# A nanobody against a phage head morphogenesis domain

The surface this nanobody covers combines a hydrophobic patch, a helix bearing two glutamates, and a rim with charges of both signs. It belongs to the phage head morphogenesis domain-containing protein of Lactobacillus equicursoris.

Target sequence: MFNSKRLIRTEAAHLANQAKIDRWKAREVKYYRYVAVLDNRTSRICRSLNEKIFEVAKAQIGKNFPPMHPFCRSVASIFQLIMKIGSQNKHIRGTKEYNDVVKAAHNPDSKRYGMLPSYFTISLEEIAEIVYRESSPEKISQRFFYIDAGKKIGMYSWAKNNKFYTTSRIKVHMAKDGRYHCVPAQPKDWNGDKNG

Starting nanobody: EVQLVESGGGLVQAGGSLRLSCVASGIGSSLKFAAWYRQPPGNERDWVATIYKGTTDYADSVKGRFTVSRDNAKNTLYLQMNSLEPEDTATYYCWDFLLRIWGQGTLVTVSS

Here is the predicted structure of the unmutated complex.
């Protein structure tokens, strides 16, 4: 009888977590973070997975998604991969944030004097889709990473001459909480003034 | 041609709740990557909430009180507003990041 209770609790936890994984997949959530309770009772496997980021699409209960064992105290939480709109708008023409940066670039008293911002020619949704598609657990764990979109995404502003050059490259700046913003980056084969 | 139409605004007592809707009509509308903004009387538009796929983000002033959601079948964006305060009084707008368009707005007035 008490073995049946233990089996029922284990299966209920498995079913609940499988339902969570399924809901995250349906909502197109890409990442989760494994969170262990760290104390002298923490199992070796839970300790080794703590704070790691995983793809929801590859989640396997007992392998990289809790429970790892009976009475496992670990949880998985969504790792939010979402754009910081205010920071992103600094690189989108027609926004207040962009206009403020341009204004500062024309102000001789500003630290940004002569430093025109790079800007995207694709929408915020298109930027978000590129980041969603091209990211990985390894990339989003860094302070920044690059994506080559394989097509023109915007204009890179070279600070030395304030000229704009087409680019397919995106620099993605990551915060620890998974929020990000992007900047058009120096073209791969770009050679300074030669293209200007 | 695409239009965004907000609705659900009105007069509500402090502590009350409202649910705003934004319906996208026309070919090409998505509300897939979308936001709510608000414009208090005499002030600039302020960001309120953003939704993209399974992730959401909120301005600090509304965290825990407001919830943004989307109904894919109805192509409708929602903003559930709870524990309303007089400072929430504003015209609320939805924004589509793909199409870069605004709705006409819906007025929310929170009385003390």
């Amino acid at each position: 009888m008490f073995n049946s209770k233990r089996l029922i609790r284990t299966e209920a936890a498995h079913l609940a977590n499988q339902a969570k994984i399924d809901r995250w997949k349906a909502r197109e959530v890409k990442y989760y973070r494994y969170v262990a309770v760290l104390d002298n009772r923490t199992s070796r496997i839970c300790r080794s997975l703590n704070e790691k980021i995983f793809e929801v699409a590859k989640a396997q209960i007992g392998k990289n998604f809790p429970p790892m064992h009976p009475f496992c105290r670990s949880v998985a939480s969504i790792f939010q991969l979402i754009m910081k709109i205010g920071s992103q708008n600094k690189h989108i023409r027609g926004t207040k944030e962009y206009n403020d940066v341009v204004k500062a670039a024309h102000n001789p008293d500003s630290k940004r004097y002569g430093m025109l911002p790079s800007y995207f020619t694709i929408s915020l949704e298109e930027i978000a889709e590129i980041v969603y598609r091209e990211s990985s657990p390894e990339k989003i764990s860094q302070r920044f990473f690059y994506i080559d979109a394989g097509k023109k995404i915007g204009m890179y502003s070279w600070a030395k001459n304030n000229k704009f050059y087409t680019t397919s490259r995106i620099k993605v700046h990551m915060a620890k909480d998974g929020r990000y913003h992007c900047v058009p980056a120096q073209p791969k084969d770009w050679n300074g003034d030669k293209n200007g | 041609e695409v239009q965004l139409v907000e609705s659900g605004g009105g007069l509500v007592q402090a502590g009350g709740s409202l649910r705003l809707s934004c319906v996208a009509s026309g070919i090409g509308s998505s509300l897939k990557f979308a936001a709510w903004y608000r414009q208090p009387p005499g002030n600039e538009r302020d960001w309120v909430a953003t939704i993209y796929k399974g992730t959401t983000d909120y301005a600090d002033s509304v965290k825990g009180r407001f919830t943004v959601s989307r109904d894919n079948a109805k192509n409708t964006l929602y903003l559930q507003m709870n524990s309303l305060e007089p400072e929430d009084t504003a015209t609320y707008y939805c924004w589509d990041f793909l199409l870069r368009i605004w709705g006409q707005g819906t007025l929310v007035t929170v009385s003390s």

All structures and binding effects here are inferred by computation, not observed. Numbering runs sequentially along each chain, without an antibody scheme. Every mutation is made in the binder, on the best design so far, called the incumbent.

## F33L, Y52A and R100I

In CDR1, F33 lies against target M83, I85, L124, E125 and A128. Y52 in CDR2 touches target A128 and hydrogen-bonds to E129, while R100 in CDR3 bonds to the backbone of target I122. Carrying F33L, Y52A and R100I, the nanobody is predicted to bind far more weakly than the incumbent. No reliable pose emerges. Losing two aromatic rings may matter, but the effects cannot be separated.

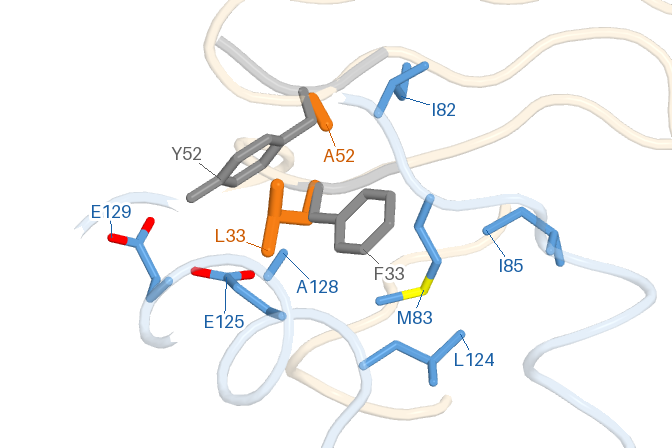
F33L and Y52A on the earlier pose near target M83 and E129, with old side chains gray, new ones orange and target residues blue. Each close-up shows one of several predicted models, with close polar atoms joined by dashes; the description keeps to bonds found in a majority of the models.

## G54R

G54 in CDR2 shares a backbone hydrogen bond with target R27. Incorporating G54R is expected to reduce affinity sharply. The mutant cannot be placed with confidence; perhaps this loop, with its present neighbors, accommodates arginine poorly.

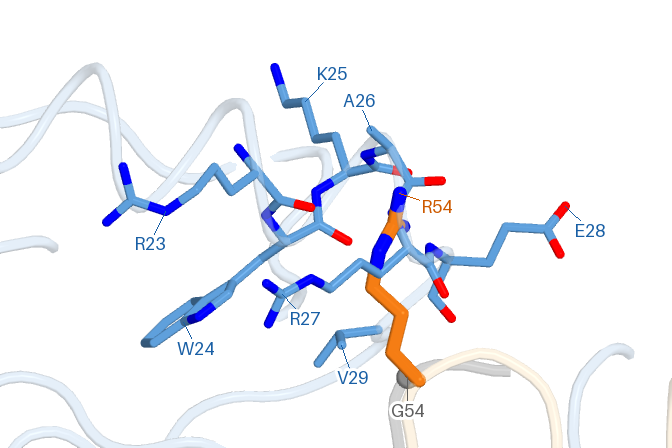
G54R on the earlier pose, beside target R27 and E28.

## T55I

T55 in CDR2 rests against target Q80 and I82, and T55I removes its hydroxyl. The predicted outcome is a greatly destabilized complex. With no dependable pose, the contacts offer no explanation.

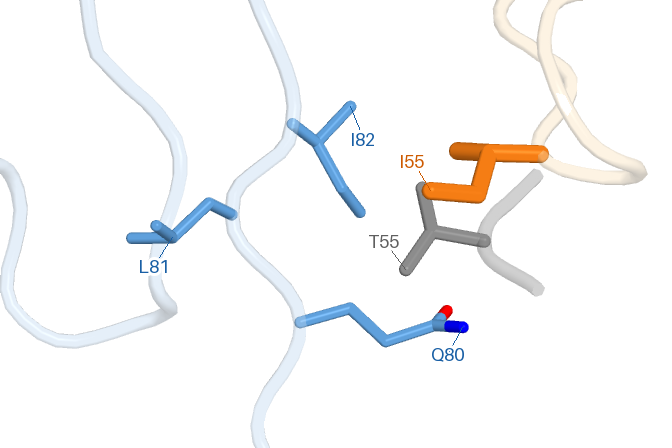
T55I beside target Q80, L81 and I82.

## D57V

D57 in CDR2 touches target I82 and forms a salt bridge with R179. With D57V, the nanobody is modelled as a much weaker binder. Its placement is uncertain, but valine cannot pair with arginine, which plausibly explains the loss.

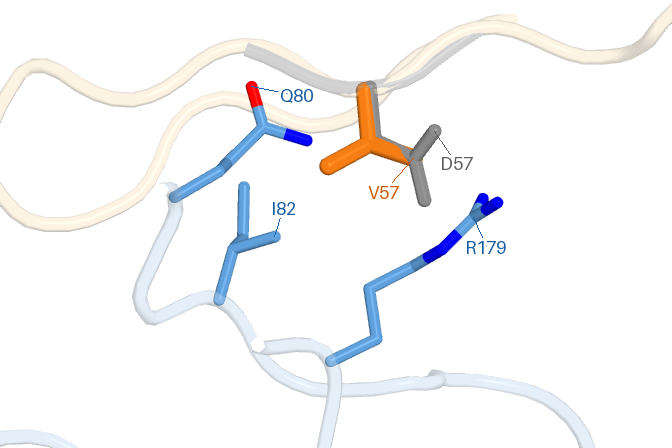
D57V on the earlier pose, near target I82 and R179.

## Y52F, K53R and G54R

Three adjacent CDR2 residues change. Y52 contacts target A128 and E129, K53 touches target Y132 and pairs with E28 and E129, and G54 bonds to target R27. Incorporating Y52F, K53R and G54R is predicted to boost affinity, and this mutant becomes the incumbent.

F52 gives up the hydrogen bond but lies against target A128, E129 and now Y132. R53 retains target E129 and Y132, while R54 takes over the salt bridge to target E28. Giving each glutamate its own arginine may help. Since G54R alone fares badly, its effect appears to depend on its neighbors.

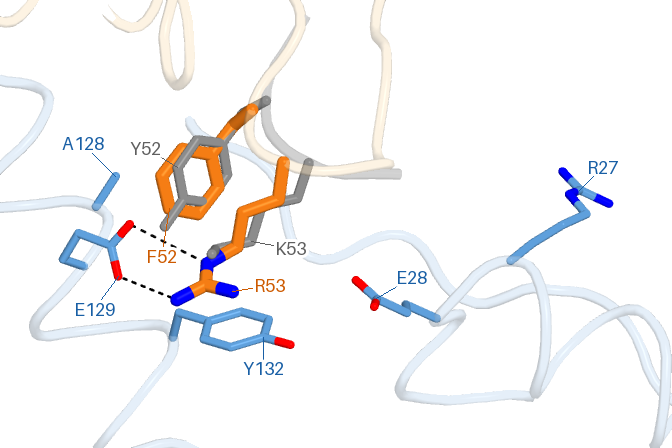
Y52F and K53R among target E28, E129 and Y132.

## D57G and L98I

D57 still meets target I82 and R179, and L98 in CDR3 leans on target E125. The computed outcome of D57G with L98I is a far less stable complex. No clear pose remains. As with D57V, the missing carboxylate is a suspect, though L98I may contribute.

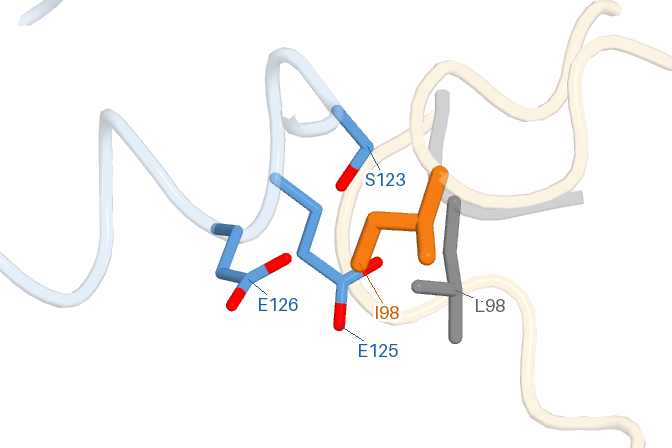
L98I on the earlier pose, near target E125.

## F52V and R54N

F52 covers target A128, E129 and Y132, and R54 pairs with target E28. Carrying F52V and R54N, the nanobody is expected to bind much less well. Its position is unresolved, possibly because a broad ring and a positive charge disappear together.

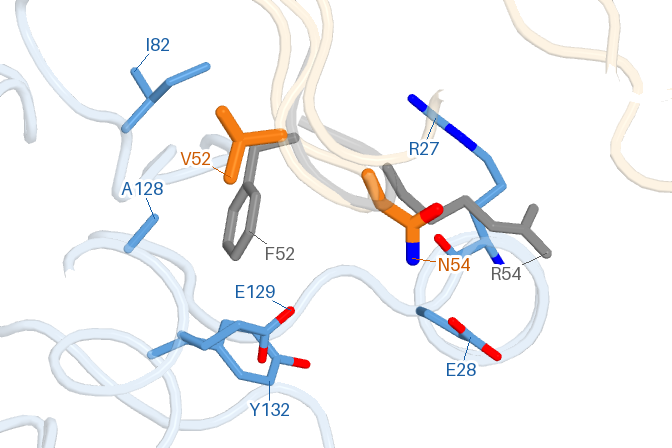
F52V and R54N on the earlier pose, near target E28 and Y132.

## F33H

F33 occupies the hydrophobic patch around target M83, I85 and L124. Incorporating F33H is predicted to cut affinity severely. No convincing pose is found. Histidine is aromatic but smaller and more polar, so this single mutation suggests that the patch needs a nonpolar partner.

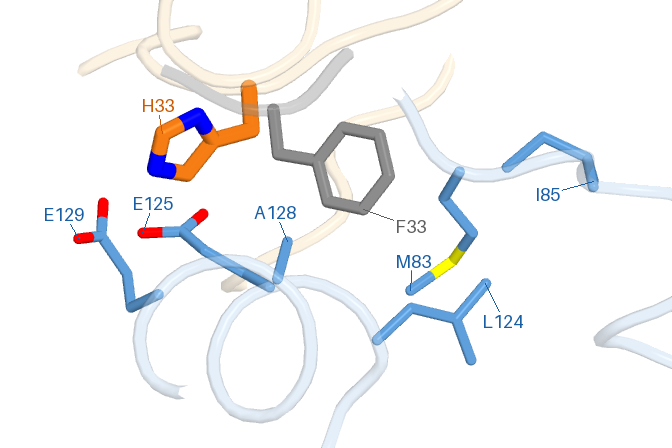
F33H on the earlier pose, against target M83, I85 and L124.

## F33K, F52V and D57W

These mutations replace F33 on the hydrophobic patch, F52 on the target helix and D57 opposite target R179. The modelled outcome is a severely destabilized complex, without a settled pose. Burying lysine, shrinking a ring to valine and losing a salt bridge could each be costly.

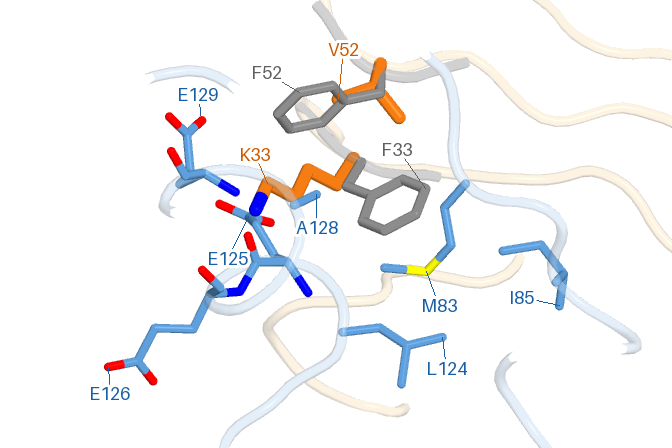
F33K and F52V on the earlier pose, near target I85 and A128.

## R100Y

In the incumbent, R100 only grazes target I122 and S123. With R100Y, the nanobody is predicted to bind more strongly, and the mutation is kept.

Y100 lies against target S123 and L124 and hydrogen-bonds to the L124 backbone. Binder F33 and F97 gain backbone hydrogen bonds with target E125, and binder K32 settles against target E129, although binder T56 loses its bond to target Q80. Closer seating along the helix may explain the gain.

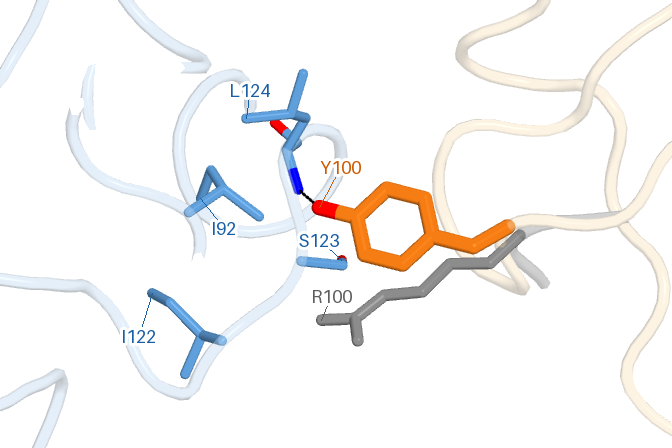
R100Y beside target I122, S123 and L124.

## K32R and Y100R

K32 in CDR1 touches target E125 and E129, pairing with the latter, while Y100 contacts target S123 and L124. Incorporating K32R and Y100R is expected to reduce affinity, so the incumbent stands. R32 preserves the salt bridge, but R100 finds no steady partner, and the backbone bonds from binder F33 and F97 to target E125 vanish. Undoing R100Y could account for the decline without any harm from K32R.

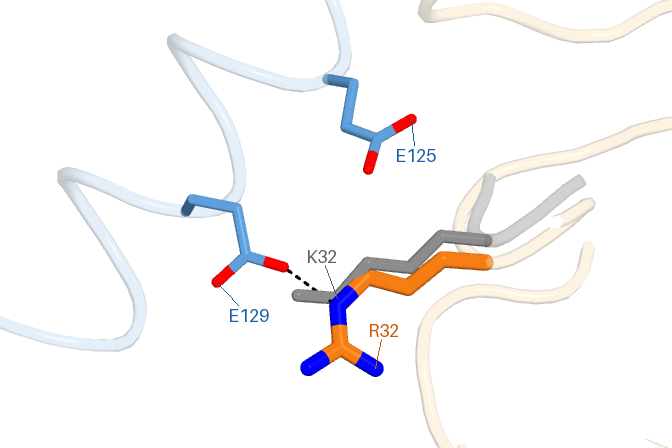
K32R facing target E125 and E129.

## T55I and L98R

T55 touches target Q80 and I82, and L98 touches target E125. The predicted outcome of T55I with L98R is a more stable complex, and both are carried forward.

I55 keeps the same neighbors. R98 adds a salt bridge to target E125, while binder F33 loses its backbone bond there. Arginine can pack like leucine while also pairing with the acid, a likely source of the gain, though L98R is not isolated. T55I, damaging in the starting design, is tolerated in this company.

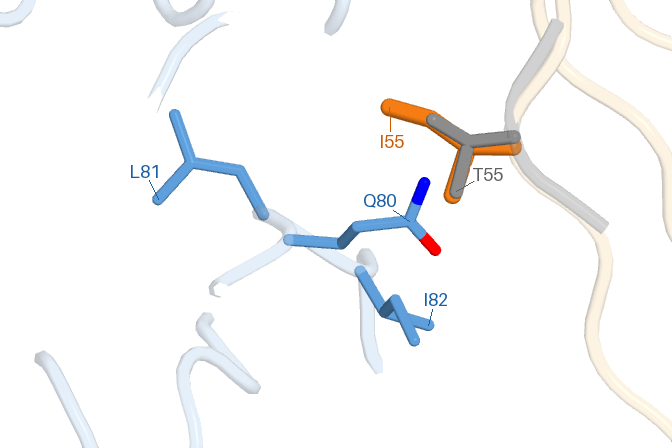
T55I next to target Q80 and I82.

## S30T, K32Q and F52L

S30 in CDR1 hydrogen-bonds to target E125, K32 pairs with target E129, and F52 spans target A128, E129 and Y132. Carrying S30T, K32Q and F52L, the nanobody is computed to bind far more weakly. It has no trustworthy pose; the lost charge and lost ring are both plausible causes.

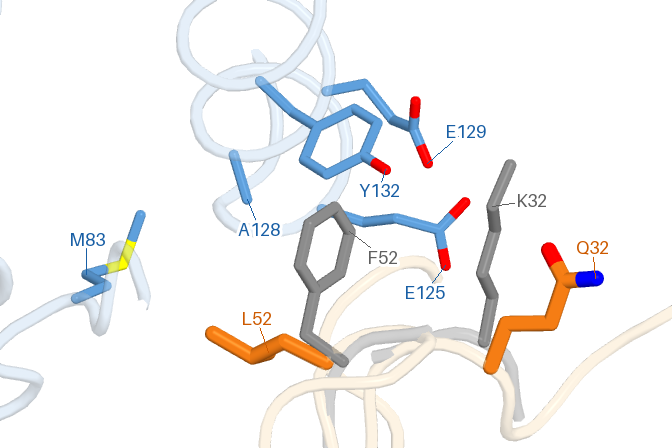
F52L and K32Q on the earlier pose, near target E129 and Y132.

## R53Y

R53 forms a salt bridge with target E129 and rests on Y132. Incorporating R53Y is predicted to lower affinity. Y53 merely brushes those residues, and binder K32 no longer packs against target E129. A neutral ring seems a poor substitute for a cation beside this glutamate.

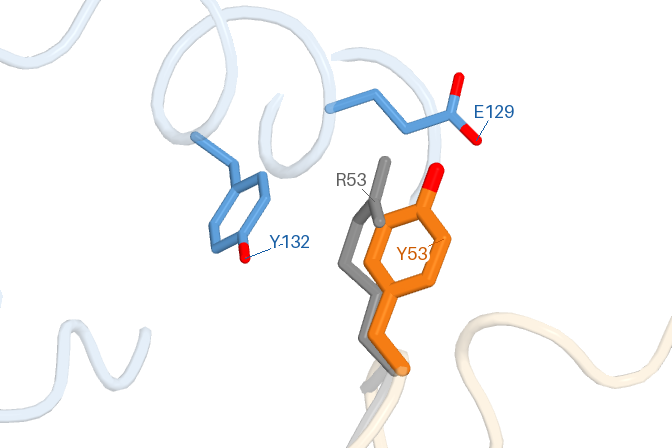
R53Y beside target E129 and Y132.

## K32Y, F33G and F52M

K32 pairs with target E129, F33 fills the hydrophobic patch, and F52 lies along the target helix. The expected outcome of K32Y, F33G and F52M is a heavily destabilized complex. No pose is well defined. Glycine presumably leaves the patch uncovered, though all three mutations may contribute.

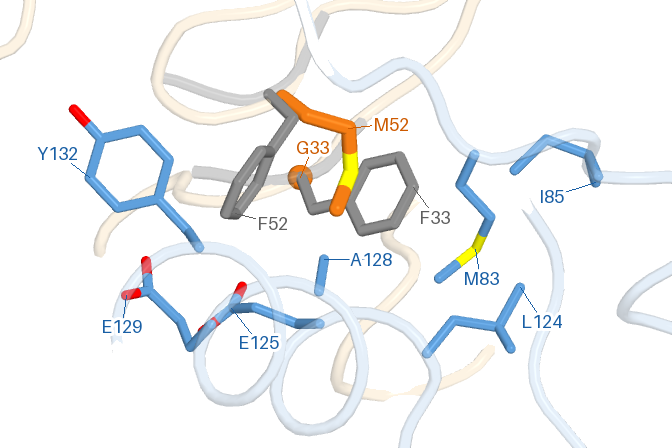
F33G and F52M on the earlier pose, near target M83, L124 and Y132.

## Y100R

Y100 now touches target S123 and bonds to the L124 backbone. With Y100R, the nanobody is predicted to be a stronger binder, and it becomes the incumbent.

R100 hydrogen-bonds to the backbone of R93 in a target loop, while binder I55 loses contact with target I82. Arginine lacks this partner in the earlier designs, so the intervening T55I and L98R may have changed which residue suits position 100.

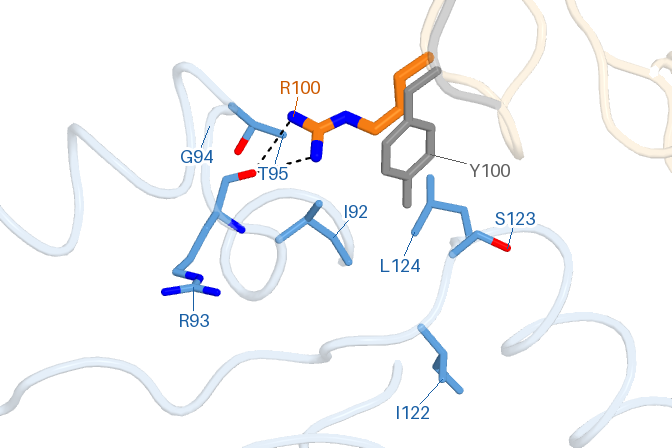
Y100R near target R93, S123 and L124.

## F33I and R98S

F33 sits on the hydrophobic patch, and R98 pairs with target E125. Incorporating F33I and R98S is expected to reduce affinity greatly. The binding geometry is uncertain. Branched isoleucine may fit less well than a flat ring, and serine cannot supply the salt bridge.

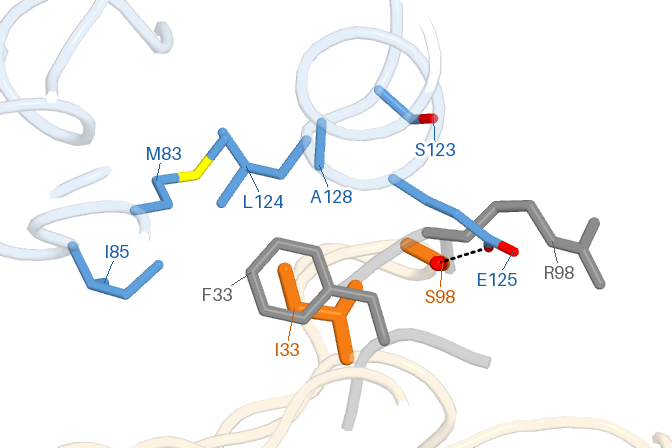
F33I and R98S near target I85, L124 and E125.

## K32H, R53L and T56M

K32 and R53 both pair with target E129, close to the like charge of target R133. T56 in CDR2 scarcely reaches target Q80 and I82. The predicted outcome of K32H, R53L and T56M is a much less stable complex, with no credible pose. Losing both full positive charges probably outweighs any relief from repulsion.

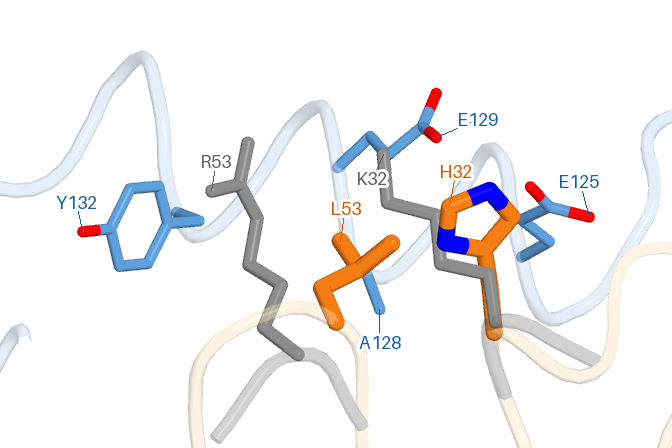
R53L and K32H near target E125, E129 and Y132.

## The resulting design

The best design overall carries Y52F, K53R, G54R, T55I and L98R, with position 100 back at arginine. It is predicted to bind far better than the starting nanobody, through a confidently modelled interface.

Final nanobody: EVQLVESGGGLVQAGGSLRLSCVASGIGSSLKFAAWYRQPPGNERDWVATIFRRITDYADSVKGRFTVSRDNAKNTLYLQMNSLEPEDTATYYCWDFRLRIWGQGTLVTVSS

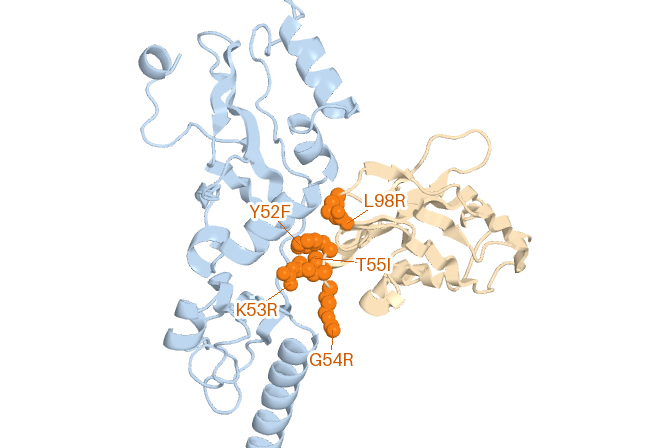
The final complex, with the target pale blue, the binder pale orange and side chains that differ from the start as orange spheres.

## What this target wants from a binder

The predictions favor an aromatic center: binder F33 on target M83, I85 and L124, and binder F52 across target A128, E129 and Y132. Binder F97 shares the hydrophobic patch, though it is never varied.

Around this center they favor complementary charges, with binder K32 and R53 at target E129, binder R54 at target E28, binder R98 at target E125, and binder D57 at target R179. Preferences at binder positions 54, 55 and 100 depend on the surrounding sequence, so a mutation there deserves retesting after other changes.

They argue against replacing F33, putting a nonaromatic residue at 52, or neutralizing the salt bridges. Single mutations support this at binder positions 33, 53 and 57; elsewhere the warning rests on combinations.